# Side-chain replacements in a nanobody against a gamma-glutamylcyclotransferase family protein

The target is a gamma-glutamylcyclotransferase family protein from a Vulcanimicrobiota bacterium, possibly one domain of it, and the binder is a nanobody.

Target sequence: MADAASWAHERDPERALLFIYGSLMRGFELYHYMMGATFIGQGRVQGTLVSLGRYPGLIAGAGDVHGELYQLEDPAQLEALDDLEEYDPERPEQSEYTRTEREIRLDDGRTCSAWVYIYNSDTKDCPVIVSGDWHRRGSIPSAP

Starting nanobody: EVQLVESGGGLVQAGGSLRLSCVASGITFDFNFAAWYRQPPGNERDWVATIITKGEYYADSVKGRFTVSRDNAKNTLYLQMNSLEPEDTATYYCWDFKAKIWGQGTLVTVSS

Predicted structure:
Amino acid sequence: MADAASWAHERDPERALLFIYGSLMRGFELYHYMMGATFIGQGRVQGTLVSLGRYPGLIAGAGDVHGELYQLEDPAQLEALDDLEEYDPERPEQSEYTRTEREIRLDDGRTCSAWVYIYNSDTKDCPVIVSGDWHRRGSIPSAP
Amino acid sequence: EVQLVESGGGLVQAGGSLRLSCVASGITFDFNFAAWYRQPPGNERDWVATIITKGEYYADSVKGRFTVSRDNAKNTLYLQMNSLEPEDTATYYCWDFKAKIWGQGTLVTVSS
Repeated sequence: MADAASWAHERDPERALLFIYGSLMRGFELYHYMMGATFIGQGRVQGTLVSLGRYPGLIAGAGDVHGELYQLEDPAQLEALDDLEEYDPERPEQSEYTRTEREIRLDDGRTCSAWVYIYNSDTKDCPVIVSGDWHRRGSIPSAP
Repeated sequence: EVQLVESGGGLVQAGGSLRLSCVASGITFDFNFAAWYRQPPGNERDWVATIITKGEYYADSVKGRFTVSRDNAKNTLYLQMNSLEPEDTATYYCWDFKAKIWGQGTLVTVSS
């Protein structure tokens, strides 16, 4: 049986795929950072979603974390997102989030490899979002 | 050191128009990924509009009334505001996502 990884064909270094699961998603206060990106679909990444207060972190785990997949069209956007997430590609171990490639499973059954921001600090006191879905953590203030 | 300076604010009656400018000084500067925000009195800063290479994007509350644009030859970002409402009263700030700098703000007051 053939694997359905057809969408992860050629990596374009100028057009990164990015999976987001928190305040950057449509309907959340940081979505304006995603203007100009092309929405691909909703999907999941493997892991555990924790609350850091106003925004979440993704850490290792066996669960599903729900989110949105985008194609970034402009390198300036990825640079700005790295700054927002406090990711330094030259010092990833000192970064608050690290940008790491992970397998994404889209809701329509397609899979691909995409960048994801992984939380890189201690979470022992952070509440787990059991649903894996930031929409379901309760009411969230929205810019739109 | 790059500084962003907003101008063009003032008092205007409801239904009126203003054009805000944000001028970068100090060095040659391109507004390739930049935004306008506003801070209503006593409230947090709210996103208004973004300009990036692929286009312009707007908060729902200003769509159809506001237009963001740029002239990189003049190191200037603009916000054209039409059909102003009292709810548009705020201090308006420009922001550049790459340089991560704010301007000092320009006050817009819309009277009813």

The site combines two stretches of the target. One runs from helical His32 and Tyr33 into a loop bearing Met35 and Gly36, and the other from loop residue Asp74 into a helix bearing Gln77 and Ala80. The nanobody meets them with all three CDRs, while its framework residues Tyr37 and Trp47 rest on target His32 and Met35. Numbering is sequential along each chain and follows no antibody scheme.

All structures and changes in binding described here are predictions, not measurements. Each trial modifies the parent sequence, meaning the best design so far.

Trial 1. T53D/F97L replaces CDR2 Thr53, which grazes target Asp74, and CDR3 Phe97, which lies against target Tyr33. Predicted binding falls sharply, and the parent sequence stays. The variant has no reliable pose. An aspartate might repel Asp74, and leucine might cover the target's tyrosine poorly, but the two effects cannot be separated.

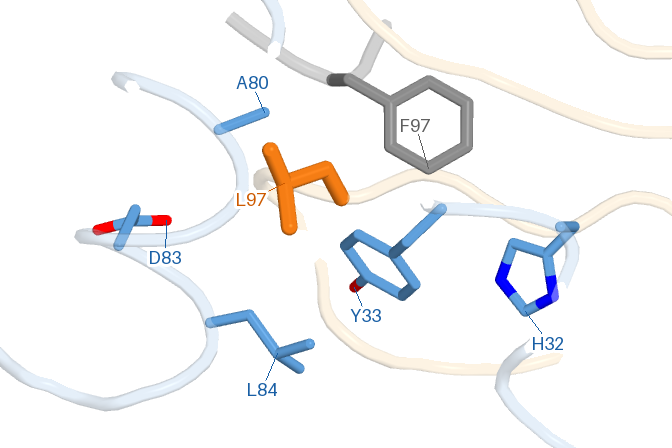
F97L near target His32, Tyr33 and Ala80, with the old side chain in gray, the new one in orange and target residues in blue. In every panel, a dashed line is a polar contact in that particular model; only those that persist from model to model count as bonds in the text.

Trial 2. Y57W enlarges a CDR2 aromatic residue that sits over target Gly36. The model suggests that affinity stays about where it was, and the replacement is not kept. Tryptophan touches target Met35 as well as Gly36. Glycine leaves the backbone open to a flat ring, and tyrosine probably covers enough of that surface already.

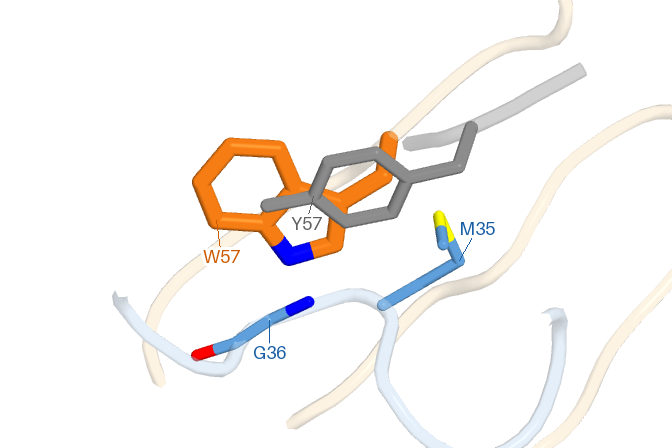
Y57W beside target Met35 and Gly36.

Trial 3. F33V replaces the CDR1 phenylalanine that contacts target Tyr33, Gln77 and Ala80. Introducing it is expected to lower binding greatly, so it is dropped. The nanobody can no longer be placed with confidence. The phenyl ring spans both stretches of the site, and a short, branched valine probably cannot reach across.

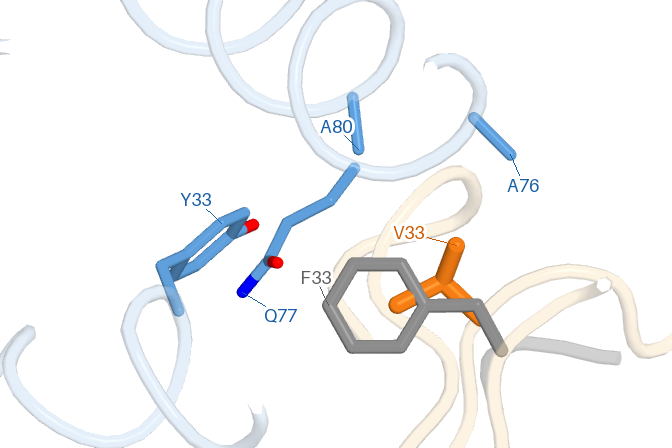
F33V among target Tyr33, Ala76, Gln77 and Ala80.

Trial 4. F33Y/K54A adds a hydroxyl to that same bridging ring and trims CDR2 Lys54, which only brushes target Glu73. The computed outlook is positive, and this becomes the parent sequence. Binder Tyr33 hydrogen-bonds to the backbone of target Tyr33 and lies along target Ala76, Gln77 and Ala80, while Ala54 lightly touches target Gly36 and Asp74. Adding a polar anchor while keeping the ring is a plausible benefit, although removing the lysine may also contribute.

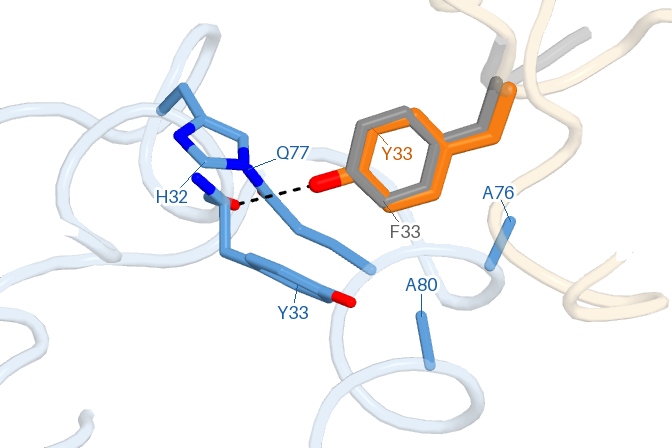
F33Y with target His32, Tyr33, Ala76, Gln77 and Ala80.

Trial 5. Y33F/T53N removes the hydroxyl bonded to the target backbone and replaces binder Thr53, which now hydrogen-bonds to target Asp74 through both backbone and side chain. Modelled binding goes down, and neither replacement is retained. Phe33 still meets target Ala76 and Gln77 but loses Ala80 and the hydrogen bond. Asn53 hardly reaches Asp74, and binder Ile52 loses contact with Gln77. The lost polar contacts probably matter, but either replacement could be responsible.

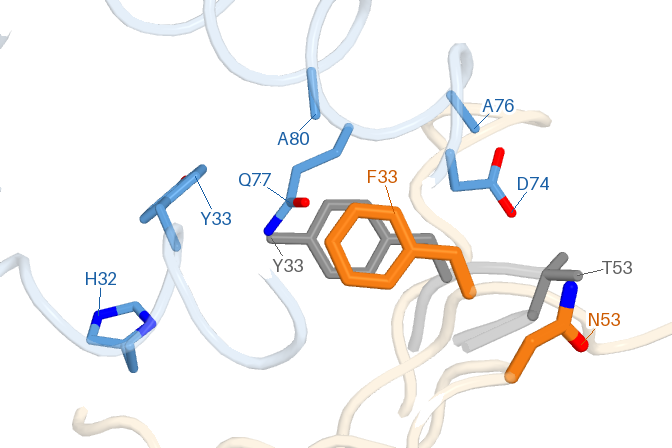
Y33F/T53N with target Tyr33, Asp74, Ala76, Gln77 and Ala80.

Trial 6. N32Y puts an aromatic ring in place of CDR1 Asn32, which has no consistent contact with the target. The model suggests higher affinity than before, and Tyr32 joins the parent sequence. The tyrosine makes no persistent contact in this structure either, so the contacts do not explain the gain.

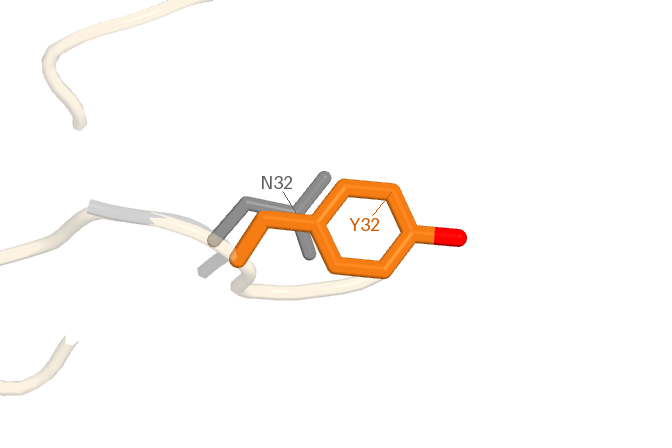
N32Y, with no target residue close enough to be drawn.

Trial 7. T53G/Y57F removes the binder threonine side chain that hydrogen-bonds to target Asp74, and the hydroxyl of binder Tyr57, now lying on target Met35 and Gly36. Introducing the pair is predicted to raise binding, and both are carried forward. Phe57 keeps the same partners, Gly53 makes no lasting contact, and binder Tyr33 loses its contact with target Gln77. These changes offer no direct explanation. Glycine may let CDR2 settle differently, or a less polar ring may suit the methionine better.

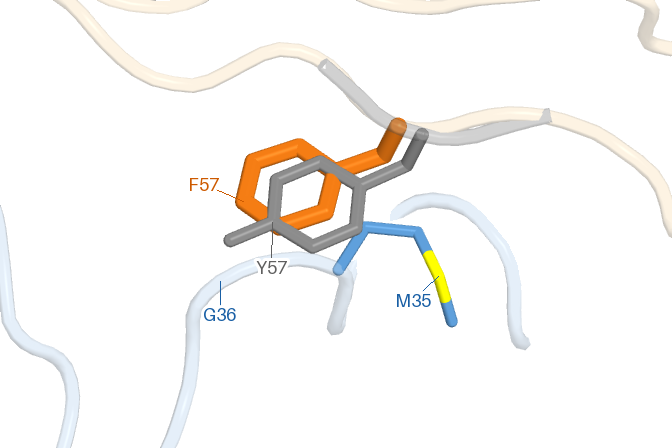
Y57F beside target Met35 and Gly36.

Trial 8. I52P/F97S replaces CDR2 Ile52, which rests against target Asp74 and Gln77, and binder Phe97, now against target Tyr33 and Ala80. The predicted outlook is strongly negative, and the parent sequence stands. No dependable binding arrangement emerges. Proline could distort CDR2, and serine would leave most of the ring's space empty; either might be enough.

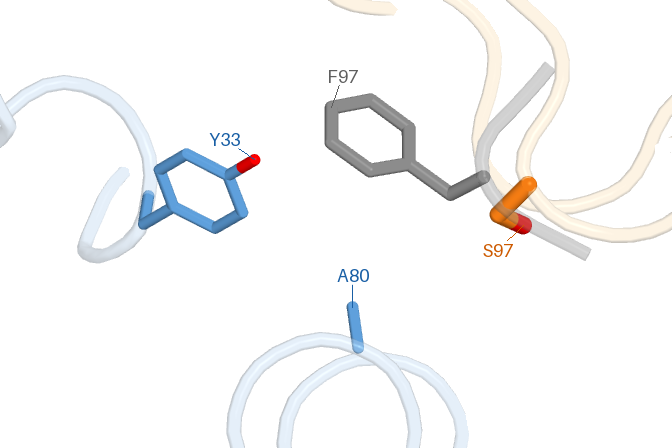
F97S laid onto the earlier design's pose, near target Tyr33 and Ala80.

Trial 9. F57L exchanges the binder ring over target Met35 and Gly36 for a branched aliphatic side chain. Computed binding drops steeply, so Phe57 stays. The variant's position on the target is uncertain. Since phenylalanine, tyrosine and tryptophan are all accommodated here, I infer that this loop needs a broad, flat face and that hydrophobicity alone is insufficient.

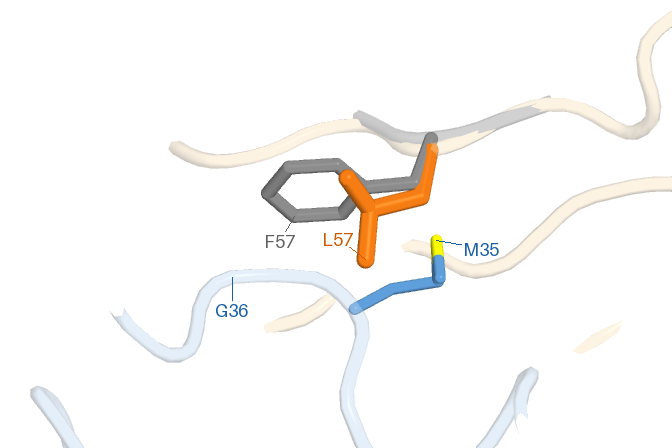
F57L superposed on the earlier design's pose, beside target Met35 and Gly36.

Trial 10. I52L moves the branch point of the binder side chain touching target Asp74 and Gln77. The model puts affinity higher than before, and Leu52 enters the parent sequence. Leucine touches the same residues, so the gain involves no new partner. Branching farther from the backbone may give a closer fit or ease strain in CDR2.

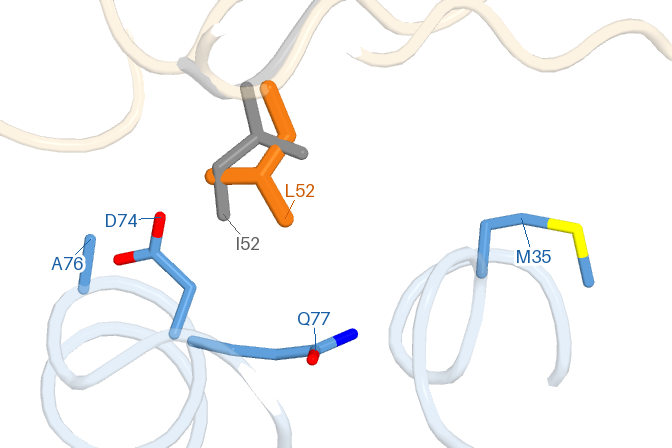
I52L among target Met35, Asp74, Ala76 and Gln77.

Trial 11. L52N/F57Y puts an amide where binder Leu52 meets target Asp74 and Gln77, and restores the hydroxyl on the ring over target Met35 and Gly36. Introducing both is expected to weaken binding greatly, and they are discarded. Tyr57 keeps the ring's contacts, while Asn52 gives up the leucine's and hydrogen-bonds to the backbone of Met35. That bond may be poor compensation for lost packing, though this pair alone cannot assign the cost.

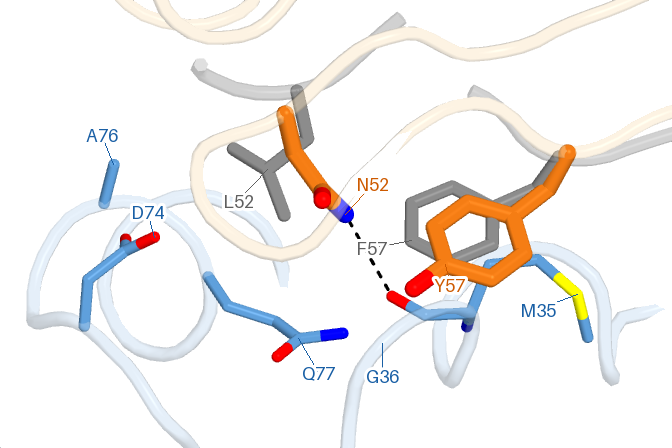
L52N/F57Y with target Met35, Gly36, Asp74 and Gln77.

Trial 12. F57V/F97I replaces two binder rings, the first on target Met35 and Gly36 and the second on target Tyr33 and Ala80. The modelled outlook is very unfavorable, leaving the parent sequence unchanged. There is no trustworthy pose to inspect. Given the result with leucine at 57, valine there could account for the loss, so we learn little about Ile97 itself.

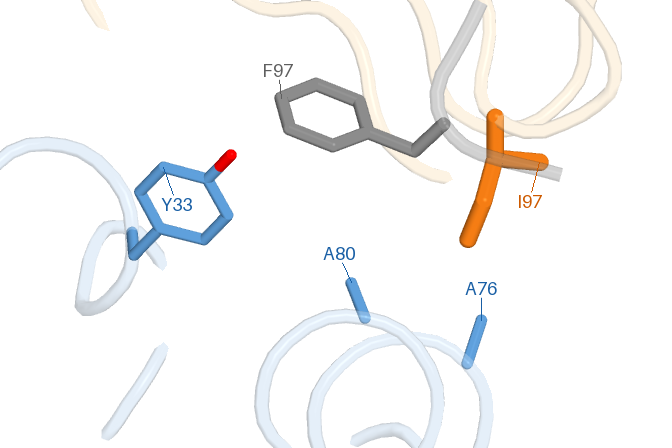
F97I laid onto the earlier design's pose, near target Tyr33, Ala76 and Ala80.

Trial 13. L52N alone replaces the binder leucine lying against target Asp74 and Gln77. Predicted binding goes down, and Leu52 is retained. Asn52 again bonds to the backbone of target Met35, the backbone of binder Gly53 gains a hydrogen bond to Asp74, and binder Ala54 settles against target Gly36. These additions apparently do not repay the lost nonpolar packing and the cost of stripping water from an amide. The decline is smaller than in trial 11, suggesting that phenylalanine is preferable to tyrosine at 57, at least alongside Asn52.

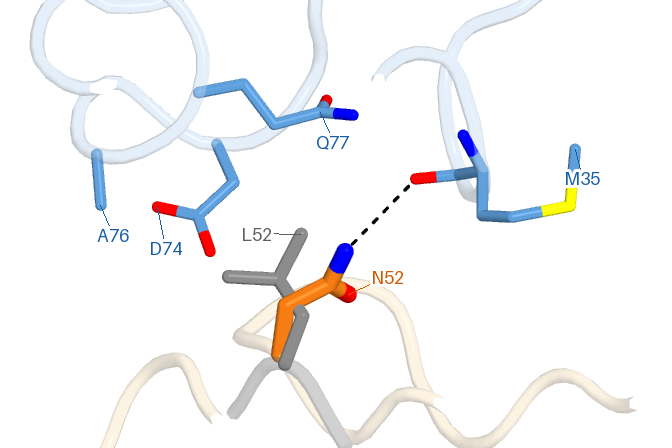
L52N among target Met35, Asp74, Ala76 and Gln77.

Trial 14. Y32H/F57R changes binder Tyr32, which in the current parent sequence hydrogen-bonds to target Asp74 and leans on Asp74 and Ala76, together with the ring over target Met35 and Gly36. The model suggests far lower affinity, and the pair is rejected. It finds no convincing placement for the nanobody. Histidine may fall short of Asp74, and a flexible, charged arginine probably substitutes poorly for the phenyl ring, but their shares are unresolved.

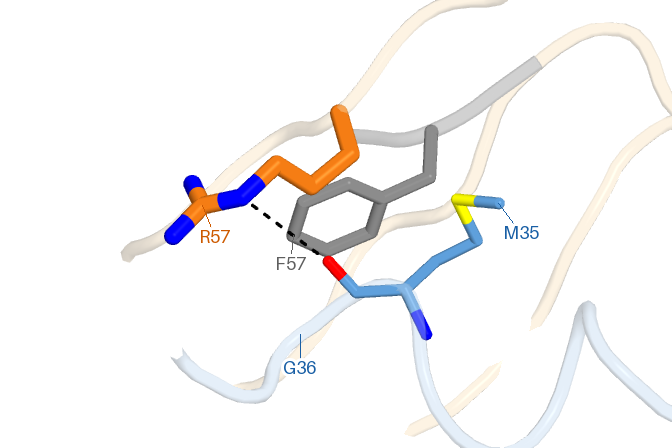
F57R beside target Met35 and Gly36.

Trial 15. F57E/F97W puts a carboxylate at the binder position covering target Met35 and Gly36, and enlarges the ring on target Tyr33 and Ala80. Introducing them is predicted to reduce binding severely, so neither is kept. Trp97 retains its partners, but Glu57 touches only Met35. Binder Thr50 and Leu52 gain contact with Met35, while framework Tyr37 and Trp47 lose target His32 and Met35, respectively. The rearrangement around the methionine makes glutamate the likelier cause, without clearing tryptophan.

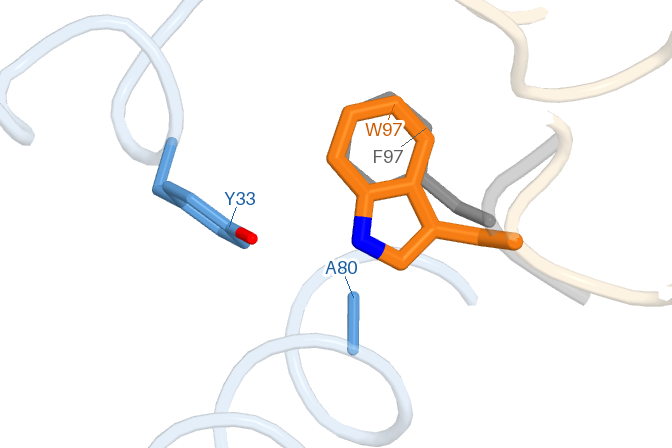
F97W near target Tyr33 and Ala80.

Trial 16. F97Y adds a hydroxyl to the CDR3 ring against target Tyr33 and Ala80. The computed outlook is roughly neutral, and the parent sequence keeps Phe97. Tyrosine makes the same contacts without adding a hydrogen bond. The ring seems to do the work, with room for a hydroxyl but no evident use for it.

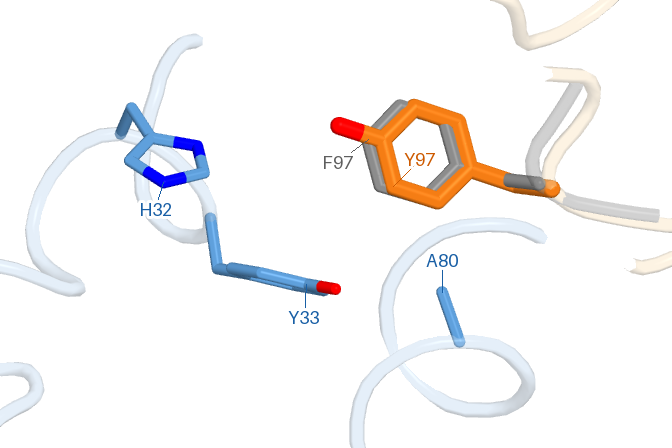
F97Y near target His32, Tyr33 and Ala80.

Trial 17. Y33K/F57L replaces binder Tyr33, which lies along target Ala76, Gln77 and Ala80, and the binder ring on target Met35 and Gly36. Modelled binding falls a long way, and the variant is set aside. Its pose is not well defined. F57L was already very costly alone, so although lysine looks ill suited to a patch with two alanines, its own effect is unknown.

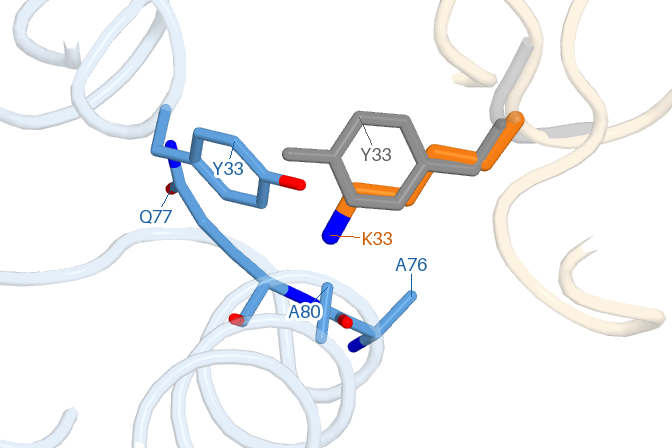
Y33K superposed on the earlier design's pose, among target Tyr33, Ala76, Gln77 and Ala80.

Trial 18. Y32L replaces the CDR1 tyrosine that hydrogen-bonds to target Asp74 and rests on Asp74 and Ala76. The model suggests lower affinity than before, and Tyr32 stays. Leucine makes no stable contact with the target. Together with the advantage over asparagine in trial 6, this suggests that the position benefits from tyrosine's combination of reach, ring surface and hydroxyl.

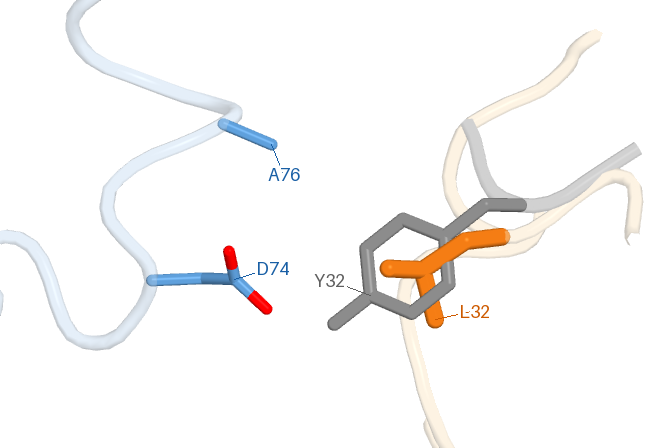
Y32L near target Asp74 and Ala76.

The best design is the one from trial 10, carrying N32Y/F33Y/I52L/T53G/K54A/Y57F. Its predicted binding is far better than that of the starting nanobody, and its interface is modelled with confidence.

Final nanobody: EVQLVESGGGLVQAGGSLRLSCVASGITFDFYYAAWYRQPPGNERDWVATILGAGEFYADSVKGRFTVSRDNAKNTLYLQMNSLEPEDTATYYCWDFKAKIWGQGTLVTVSS

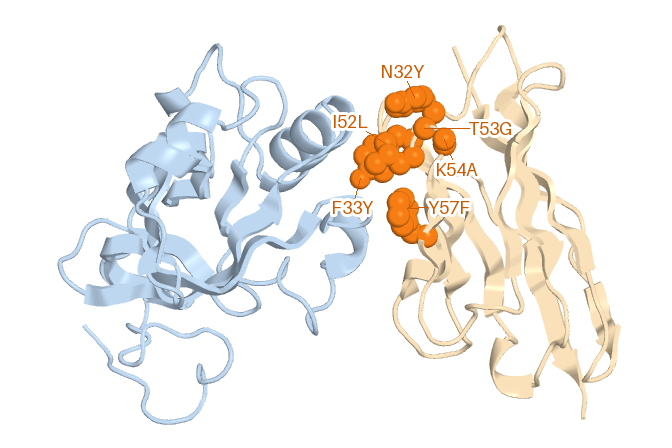
The whole final complex, with the target in pale blue, the binder in pale orange and side chains that differ from the start as orange spheres.

Against this target, the predictions favor an interface built on aromatic rings at binder positions 33, 57 and 97. Position 33 needs a ring along the target helix at Ala76, Gln77 and Ala80; tyrosine appears preferable to phenylalanine, although that comparison always includes a second replacement. Position 57 needs a flat face over target Met35 and Gly36, with phenylalanine the best supported. At 97, phenylalanine and tyrosine serve about equally against target Tyr33 and Ala80. Every variant without a ring there fares badly, though each has another change too.

Around target Asp74, the predictions favor tyrosine at binder position 32 and leucine at 52. Small residues at 53 and 54 accompany gains but are never tested alone. The rest of the modelled interface is never varied: binder Tyr37 hydrogen-bonds to target His32, binder Trp47 covers target His32 and Met35, and binder Lys100 forms a salt bridge with target Asp83.

The predictions argue against shrinking the ring at 33 to a small aliphatic group, putting an aliphatic or probably a charged side chain at 57, and trading the nonpolar fit at 52 for a polar residue, even one that brings new hydrogen bonds.